Designing an antibody Fv against a phosphotyrosine phosphatase domain

The target is a phosphotyrosine protein phosphatase I domain-containing protein from Micromonosporaceae.

Target sequence: MSTDIPALLAATTAKLTAQFDGAHPHDTVARLVSDSYVALHRTAFADPRLPKLAERFATDRLTALAPADSTPSVLFICIHNAGRSQMGAALMRHHAQGAVQVHSAGSQPAATVSKSAAAVLADLGLTLDDAYSKPITAEILAAVDVVVIAGGSEAVPRLPGPRYEIWDLPHPPGNDLDGLRAIRDDIDTRVQALCAELNG

Starting Fv, numbered sequentially along each chain: VH: EVQLVESGGGLVQPKGSLKLSCATSGFTFSDYFMHWVRQAPGKDLEWVARIFAEANDYATYYAASVKDRITISRDDSQSMLYLEMNSLRSEDTAMYYCVREINYFYGYTLDFWGQGTTLTVSS VL: EIQMTQTTSSLSASLGDRVTISCRASQDIFNAVNWYQQQPDGAVKLLIYYANNLQSGVPSRFSGSGSGTDYSLTITNLEQEDIATYFCQQDSGISMTFGGGTKLEIK

Predicted starting complex, target first:
């Protein structure tokens, strides 16, 4: 079956319009679905998950525009959304157990998440199998309670609303797994403190 | 201040080879995706190649017109971008630009361009 | 591959004028279009990204608009420094493509 992208995006738009049950006009959903697909396609155009990821990304953006509850939320940002921000997000999901809504993004998203980051998280029984790199979006950035910048602060726009925290983390070495474990452990300590703050 | 300085252009015979360089400064080079873009005399701008960062295993992509003859590479420790060109043809005659990519909300864009270096392939 | 067409290859206008430069994509590119200025000496800079966002340091007399397949760059209050060639560029696929350029001359 050939990939008919306009047809796939139209089907996703119809699905999400129904899923949000009147919270968003159809044209808003259509725009966010299309924008999400294009944004991911630029850096991950060979990823076979791309239609599914575009739906997930659009869902997160639509949720940010019309939050269902007051669950605390955090956005982890690094440059590529492949290492530090993915580790922060995975560790926060682990510690918060659903009590914190967790996002991640990058100012220069990678095509794929870091294999080294996945490896050092696997030491803790965590995985990045479902993770993907994505750009910073205005909807999510404006909606979260806390933005954690783990790298590339000069490229992160500032919007009113969230509290911004800059975590002064080392630039992760590519193949130095022990150095990466030290960075992971630093992130884990900071994530536990932030999780306690957000749930207290 | 962001600076991109290309070098290594010149006159080359057909079927010859040349390696272009781009020295970068004023930003953390290893964090950015990089491109080469060219423009033949009197012609359109043409994207040539893209190289990602270490987080992407330095993945590379090429325009179809240059695939298999051109190699983009980078040396993050020296903040250098390279374009190695082999089997040169007259249509490769152009100004070659070193270009930085950045993401600005939903979009990747080519936000800083070098001054260019000229490659001429003799006829 | 997505083609970008700028049907107007050159324009002449007077200082202080308003001009609009058009660009058409061969398929919907969902606002994934950027605009660049190329000076006569060959120097290139980004003006507009993602259809309608002004790059930092670019004068507010530049603006972008459009959707779907049809996009425009508008320049108001033309100044001498605006003598340049203007290119649109799509960034929605495996490869980037540029329009053919529109050369702006001031009478």
């Amino acid at each position: 079956m050939s990939t008919d992208i306009p047809a796939l995006l139209a089907a996703t738009t119809a699905k999400l319009t129904a899923q949000f049950d009147g919270a968003h006009p159809h044209d808003t959903v259509a725009r966010l679905v299309s924008d999400s697909y294009v944004a991911l396609h630029r850096t991950a155009f060979a990823d076979p998950r791309l239609p599914k990821l575009a739906e997930r990304f659009a869902t997160d953006r639509l949720t940010a525009l019309a939050p269902a509850d007051s669950t605390p939320s955090v956005l982890f940002i690094c440059i590529h959304n492949a290492g530090r921000s993915q580790m922060g997000a995975a560790l926060m999901r682990h510690h918060a157990q659903g009590a914190v809504q967790v996002h991640s993004a990058g100012s220069q998203p990678a095509a794929t998440v870091s294999k080294s980051a996945a490896a050092v998280l696997a030491d803790l029984g965590l995985t990045l199998d479902d993770a993907y790199s994505k750009p910073i979006t205005a909807e999510i950035l404006a909606a979260v309670d806390v933005v954690v910048i783990a790298g590339g602060s000069e490229a992160v726009p500032r919007l009113p609303g969230p509290r911004y925290e800059i975590w002064d983390l080392p630039h992760p070495p590519g193949n130095d797994l022990d150095g990466l474990r030290a960075i992971r452990d630093d992130i884990d300590t900071r994530v536990q403190a932030l999780c306690a703050e957000l749930n207290g | 201040e962001v600076q991109l300085v290309e070098s290594g252009g010149g006159l080359v015979q057909p079927k010859g080879s040349l390696k272009l360089s781009c020295a970068t400064s004023g930003f953390t080079f290893s964090d950015y995706f990089m491109h080469w873009v060219r423009q033949a005399p009197g012609k359109d701008l043409e994207w040539v190649a893209r190289i990602f960062a270490e987080a992407n295993d330095y993945a590379t992509y090429y325009a179809a017109s240059v695939k298999d003859r051109i190699t983009i590479s980078r040396d993050d420790s020296q903040s250098m971008l390279y374009l190695e060109m082999n089997s040169l043809r007259s249509e490769d005659t152009a100004m070659y630009y070193c270009v930085r990519e950045i993401n600005y909300f939903y979009g990747y864009t080519l936000d800083f361009w070098g001054q260019g270096t000229t490659l001429t392939v003799s006829s | 591959e997505i083609q970008m067409t700028q049907t107007t290859s050159s324009l002449s206008a007077s200082l202080g004028d308003r001009v609009t430069i058009s660009c058409r994509a061969s398929q919907d590119i969902f606002n994934a279009v950027n605009w660049y200025q190329q000076q006569p000496d060959g120097a290139v800079k980004l003006l507009i990204y993602y259809a309608n966002n002004l790059q930092s340091g670019v004068p507010s007399r530049f603006s972008g608009s459009g959707s779907g397949t049809d996009y425009s760059l508008t320049i108001t209050n033309l100044e001498q420094e605006d003598i340049a060639t203007y290119f649109c560029q799509q960034d929605s696929g495996i490869s980037m493509t540029f329009g053919g350029g529109t050369k702006l001359e001031i009478k």

All structures here are computer models, and every effect on binding is predicted from them rather than measured.

Trial 1 changes A to T at position H:53, which is predicted to be unfavorable for binding. H: and L: mark the binder's heavy and light chains, and residues without a prefix belong to the target. H:A53, in CDR-H2, only grazes H80, and threonine does the same. The added hydroxyl and branching find no new partner, though the contacts do not explain the loss. The starting design remains the reference, the best design so far and the parent of the next trial.

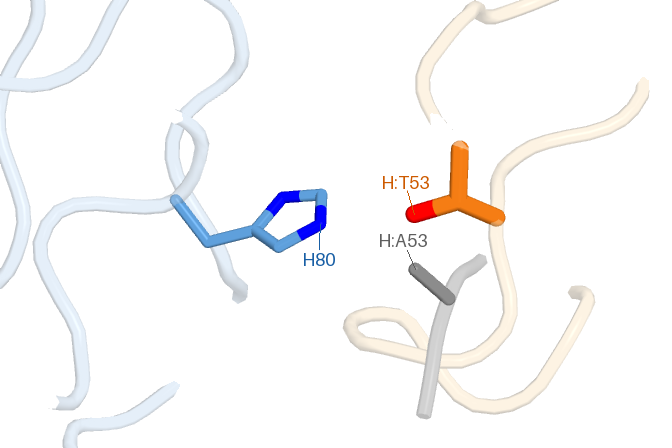
A to T at position H:53 near target H80, with the old side chain in gray, the new one in orange and the target in blue. Dashes in these pictures mark polar contacts in a single prediction; the description keeps to bonds found in a majority of the models.

Trial 2 combines A to Q at position H:53 with N to Q at position H:103, and the predicted binding call is a loss. H:Q53 reaches farther than alanine, resting on H80 and hydrogen bonding to the backbone of Q108. In CDR-H3, H:N103 only brushes G106, S107, Q108, P135 and I136, whereas glutamine settles against P135. H:N56 also gains contact with A111. However, H:F33 loses its packing on Q108, and H:E101 loses its backbone hydrogen bond to that residue. The new contacts may not repay the old ones, but neither mutation can be blamed alone. Both are dropped.

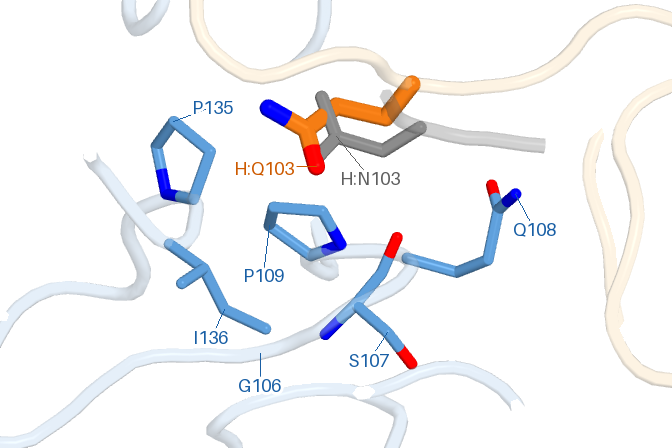
N to Q at position H:103, with target G106, S107, Q108, P109, P135 and I136.

Trial 3 pairs N to W at position H:103 with M to D at position L:96. After these mutations, the binder is predicted to bind much tighter. The large indole of H:W103 lies against A39 and P135, and the residue hydrogen bonds to the backbone of I136. In CDR-L3, L:M96 has no lasting contact with the target, but L:D96 forms a salt bridge with R42. H:E101 now bridges to R42 as well, while H:R50 brings a like charge close to it.

Both changes make chemical sense: tryptophan covers nonpolar surface that asparagine hardly reaches, and carboxylates complement the positive charge of arginine. Since they arrive together, we cannot divide the credit. The double mutant becomes the reference.

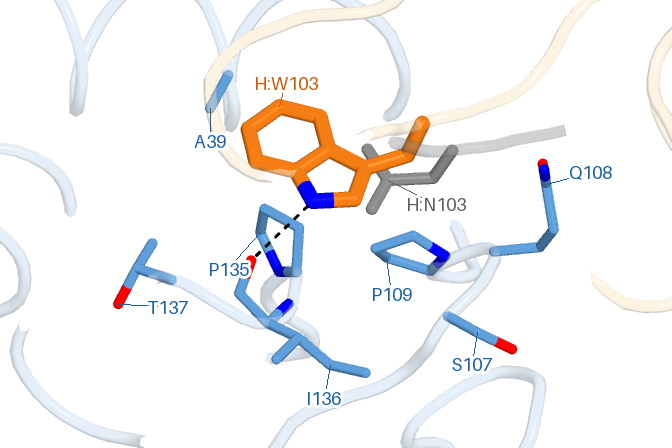
N to W at position H:103, with target A39, S107, Q108, P109, P135, I136 and T137.

In trial 4, S to H at position L:92 is predicted to be unfavorable for binding. This CDR-L3 serine makes only glancing contact with V38 and H41, and histidine packs against V38. Meanwhile L:F30 loses L9 and V38, and L:I94 loses F45. The larger ring may displace hydrophobic contacts worth more than its own, and the heavy chain's new contacts with R42, P109 and A138 apparently do not compensate. Serine stays.

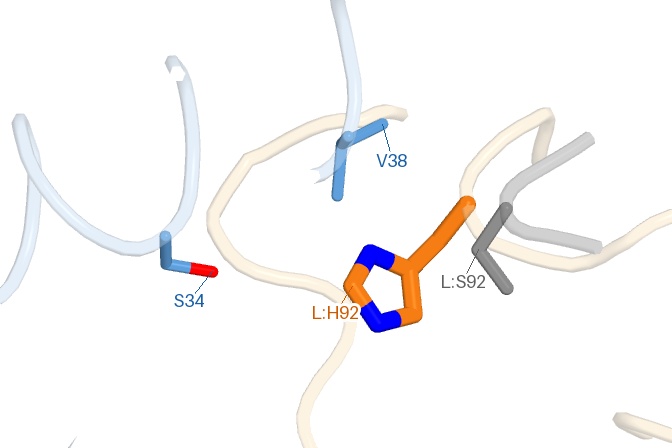
S to H at position L:92, with target S34 and V38.

Trial 5 changes A to P at position H:55, and the computed binding call is a gain. Both residues rest against H80, so the local contact changes little. The additions are in the light chain, where L:D91 packs against R42 and L:S92 makes a backbone hydrogen bond to H41. Proline restricts the backbone and may hold CDR-H2 in a shape that seats the whole Fv better, although the contacts cannot establish this. H:P55 joins the reference.

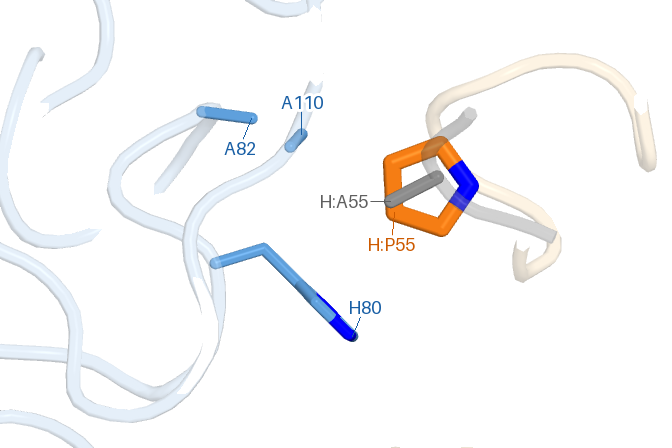
A to P at position H:55, with target H80, A82 and A110.

Trial 6 changes Y to Q at position H:108, after which the binder is expected to bind far more loosely. This CDR-H3 tyrosine lies against R42, T43 and P109, and glutamine keeps only R42. H:W103 picks up R42, Q108 and P109 but gives up its hydrogen bond to I136. The salt bridge from H:E101 to R42 also disappears, as does the close approach of H:R50. A broad, rigid ring seems to both cover this patch and organize its neighbors, which a flexible amide does poorly. The reference keeps tyrosine.

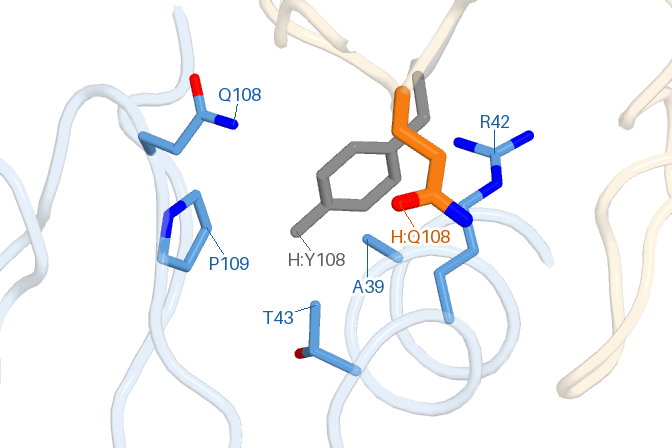
Y to Q at position H:108, with target A39, R42, T43, Q108 and P109.

In trial 7, N to F at position H:56 is predicted to be strongly unfavorable for binding. The asparagine, in CDR-H2, sits against A110 and A111 in a target loop. With phenylalanine, the model cannot place the binder reliably, so there are no new contacts to interpret. A bulky nonpolar ring may suit this loop poorly, but that is conjecture. The mutation is discarded.

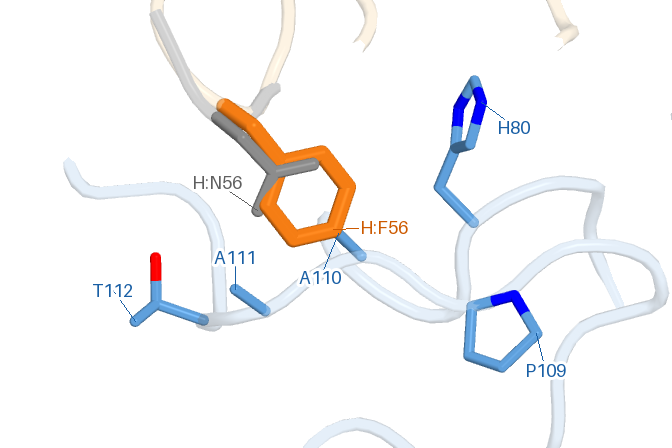
N to F at position H:56, with the variant laid onto the earlier design's pose beside target H80, P109, A110, A111 and T112.

Trial 8 combines F to W at position H:33 with Y to H at position H:108, and the predicted binding call is a large loss. In CDR-H1, tryptophan touches T43 and Q108 just as phenylalanine does. Histidine at H:108 keeps R42 but loses T43 and P109. Elsewhere, H:F105 leaves L159 and L:D91 stops packing against R42. The reduced coverage at H:108 recalls trial 6 and makes histidine a plausible cause, but the tryptophan is not tested alone and may contribute. Neither is kept.

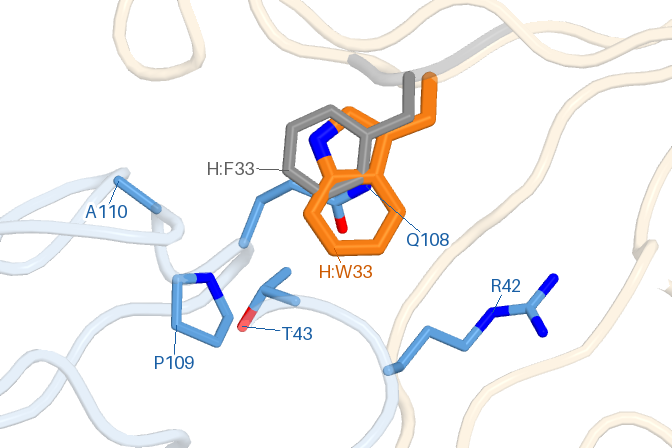
F to W at position H:33, with target R42, T43, Q108, P109 and A110.

Trial 9 changes N to D at position H:56, and the binder likely binds tighter, according to the prediction. Aspartate preserves the packing on A110 and A111 and adds hydrogen bonds to the backbone of A111 and T112 and to the T112 side chain. H:F52 gains contact with A111, while L:D91 loses a backbone hydrogen bond to R42.

Aspartate is nearly the same size as asparagine, but both of its terminal atoms accept hydrogen bonds, which suits backbone NH groups and a threonine hydroxyl. Taken with trial 7, this suggests that the loop prefers a compact acceptor to hydrophobic bulk. H:D56 enters the reference.

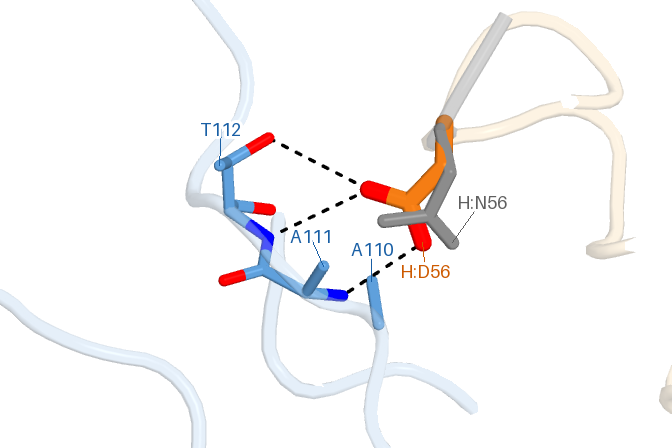
N to D at position H:56, with target A110, A111 and T112.

In trial 10, F to K at position H:52 is predicted to be strongly unfavorable for binding. The CDR-H2 phenylalanine packs against T43 and A111, and lysine trades this for a hydrogen bond to the T43 backbone. H:F33 shifts from T43 to Q108, H:Y32 loses Q108, and H:R50 loses its hydrogen bond to the R42 backbone. H:D31 also comes near the like charge of E154, although L:D91 recovers its bond to R42. The ring probably supports the packing around T43, and adding positive charge near H:R50 and R42 may cost more still. Phenylalanine stays.

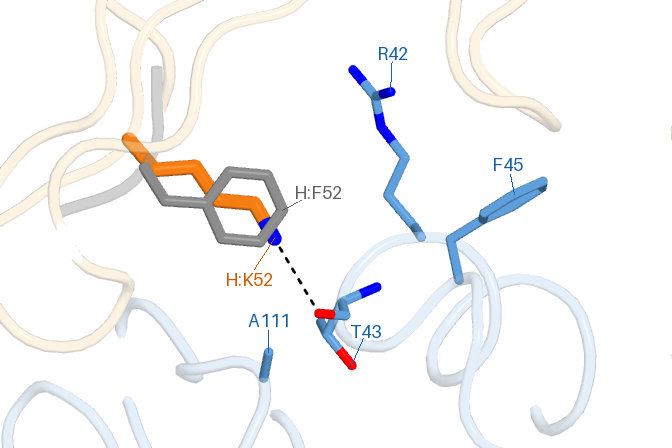
F to K at position H:52, with target R42, T43, F45 and A111.

Trial 11 changes F to L at position H:105, and the computed binding call is essentially no change. This CDR-H3 phenylalanine covers a largely nonpolar patch of I136, T137, A138, L141, P157 and L159. The smaller leucine gives up L141 and L159, and H:Y108 loses T43. Hydrophobic contact with the rest of the patch appears sufficient, even without an aromatic ring. The reference is unchanged.

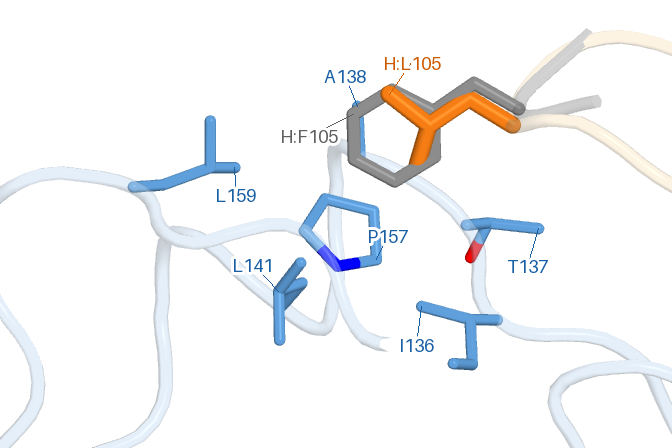
F to L at position H:105, with target I136, T137, A138, L141, P157 and L159.

Trial 12 changes Y to F at position H:108, after which the binder is expected to bind about as before. In the current reference, tyrosine touches A39, R42 and T43. Phenylalanine keeps R42 and T43 and exchanges A39 for P109, while H:F105 loses L159. The hydroxyl therefore seems dispensable. Notice that tyrosine and phenylalanine both reach T43, whereas glutamine and histidine do not, which points to the six-membered ring as the useful feature. Tyrosine is retained.

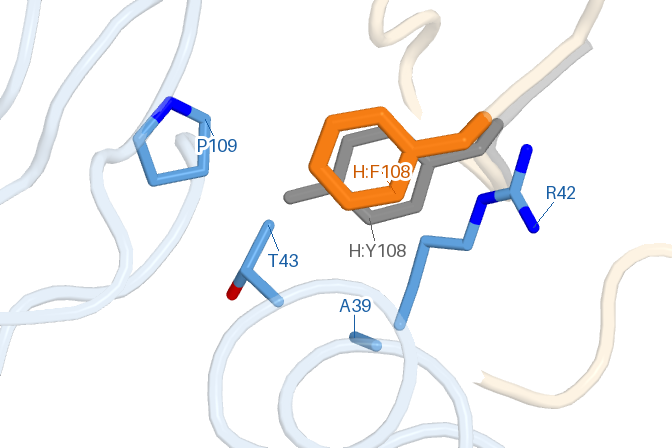
Y to F at position H:108, with target A39, R42, T43 and P109.

In trial 13, F to W at position H:105 is predicted to be roughly neutral for binding. Tryptophan covers T137, A138, L141, P157 and L159 but loses I136. Leucine, phenylalanine and tryptophan thus fare alike, and all touch T137, A138 and P157. The patch seems to accept hydrophobic side chains of different sizes without rewarding extra bulk. The reference keeps phenylalanine.

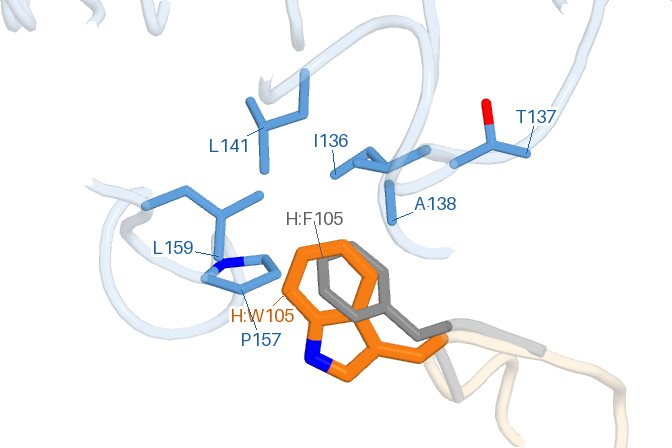
F to W at position H:105, with target I136, T137, A138, L141, P157 and L159.

Trial 14 changes S to D at position H:30, and the predicted binding call is little or no change. Serine and aspartate both sit at the fringe of the interface in CDR-H1, scarcely reaching H80. Unlike H:D56, this carboxylate finds no hydrogen bond partner on the target, which probably explains why it adds nothing. It is not carried forward.

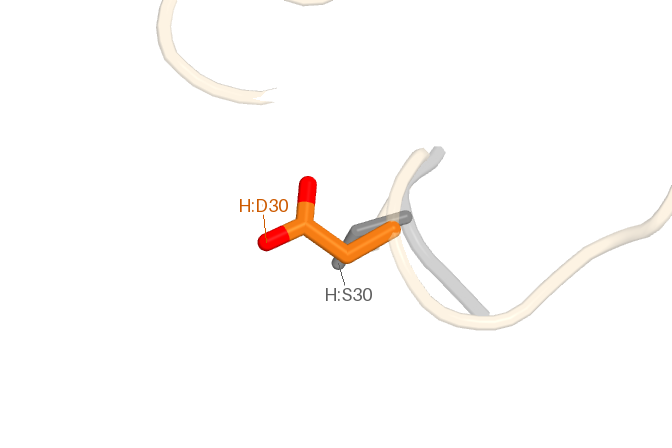
S to D at position H:30, with no target residue near enough to be drawn.

The best design overall is the one from trial 9, carrying H:P55, H:D56, H:W103 and L:D96. Its interface is modelled with confidence, and it is predicted to bind far better than the starting Fv.

Final sequence: VH: EVQLVESGGGLVQPKGSLKLSCATSGFTFSDYFMHWVRQAPGKDLEWVARIFAEPDDYATYYAASVKDRITISRDDSQSMLYLEMNSLRSEDTAMYYCVREIWYFYGYTLDFWGQGTTLTVSS VL: EIQMTQTTSSLSASLGDRVTISCRASQDIFNAVNWYQQQPDGAVKLLIYYANNLQSGVPSRFSGSGSGTDYSLTITNLEQEDIATYFCQQDSGISDTFGGGTKLEIK

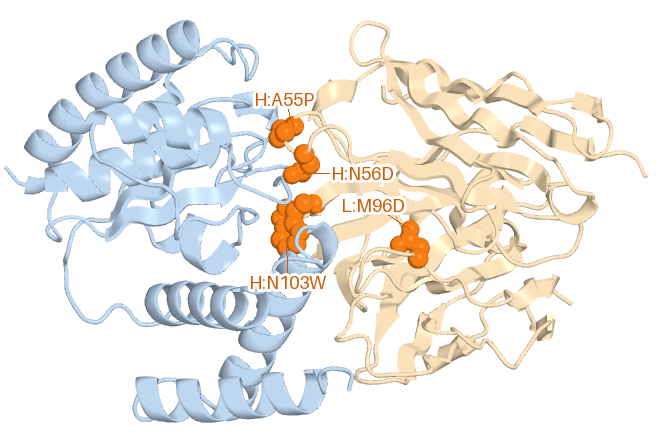
The whole final complex, with the target in pale blue, the binder in pale orange and the side chains that differ from the start as orange spheres.

For this target, the predictions favor a binder that surrounds R42 with acidic side chains, at L:96 and H:101, and covers T43 with aromatic rings, at H:33, H:52 and H:108. Either tyrosine or phenylalanine serves at H:108. They favor tryptophan at H:103 against A39 and P135, though its benefit is seen only together with L:D96. They also favor proline at H:55 beside H80, aspartate at H:56 facing A111 and T112, and a sizeable hydrophobic residue at H:105 over A138 and P157. In the modelled light chain, L:F30 against L9 and V38 and L:I94 against F45 supply packing that appears worth preserving.

The predictions argue against replacing the rings at H:52 and H:108 with polar or charged side chains, and against adding bulk at H:56 or L:92. Neither variant with a larger residue at H:53 improves on alanine, and an unpartnered charge at H:30 brings no benefit. New contacts are favored mainly when the surrounding packing survives them.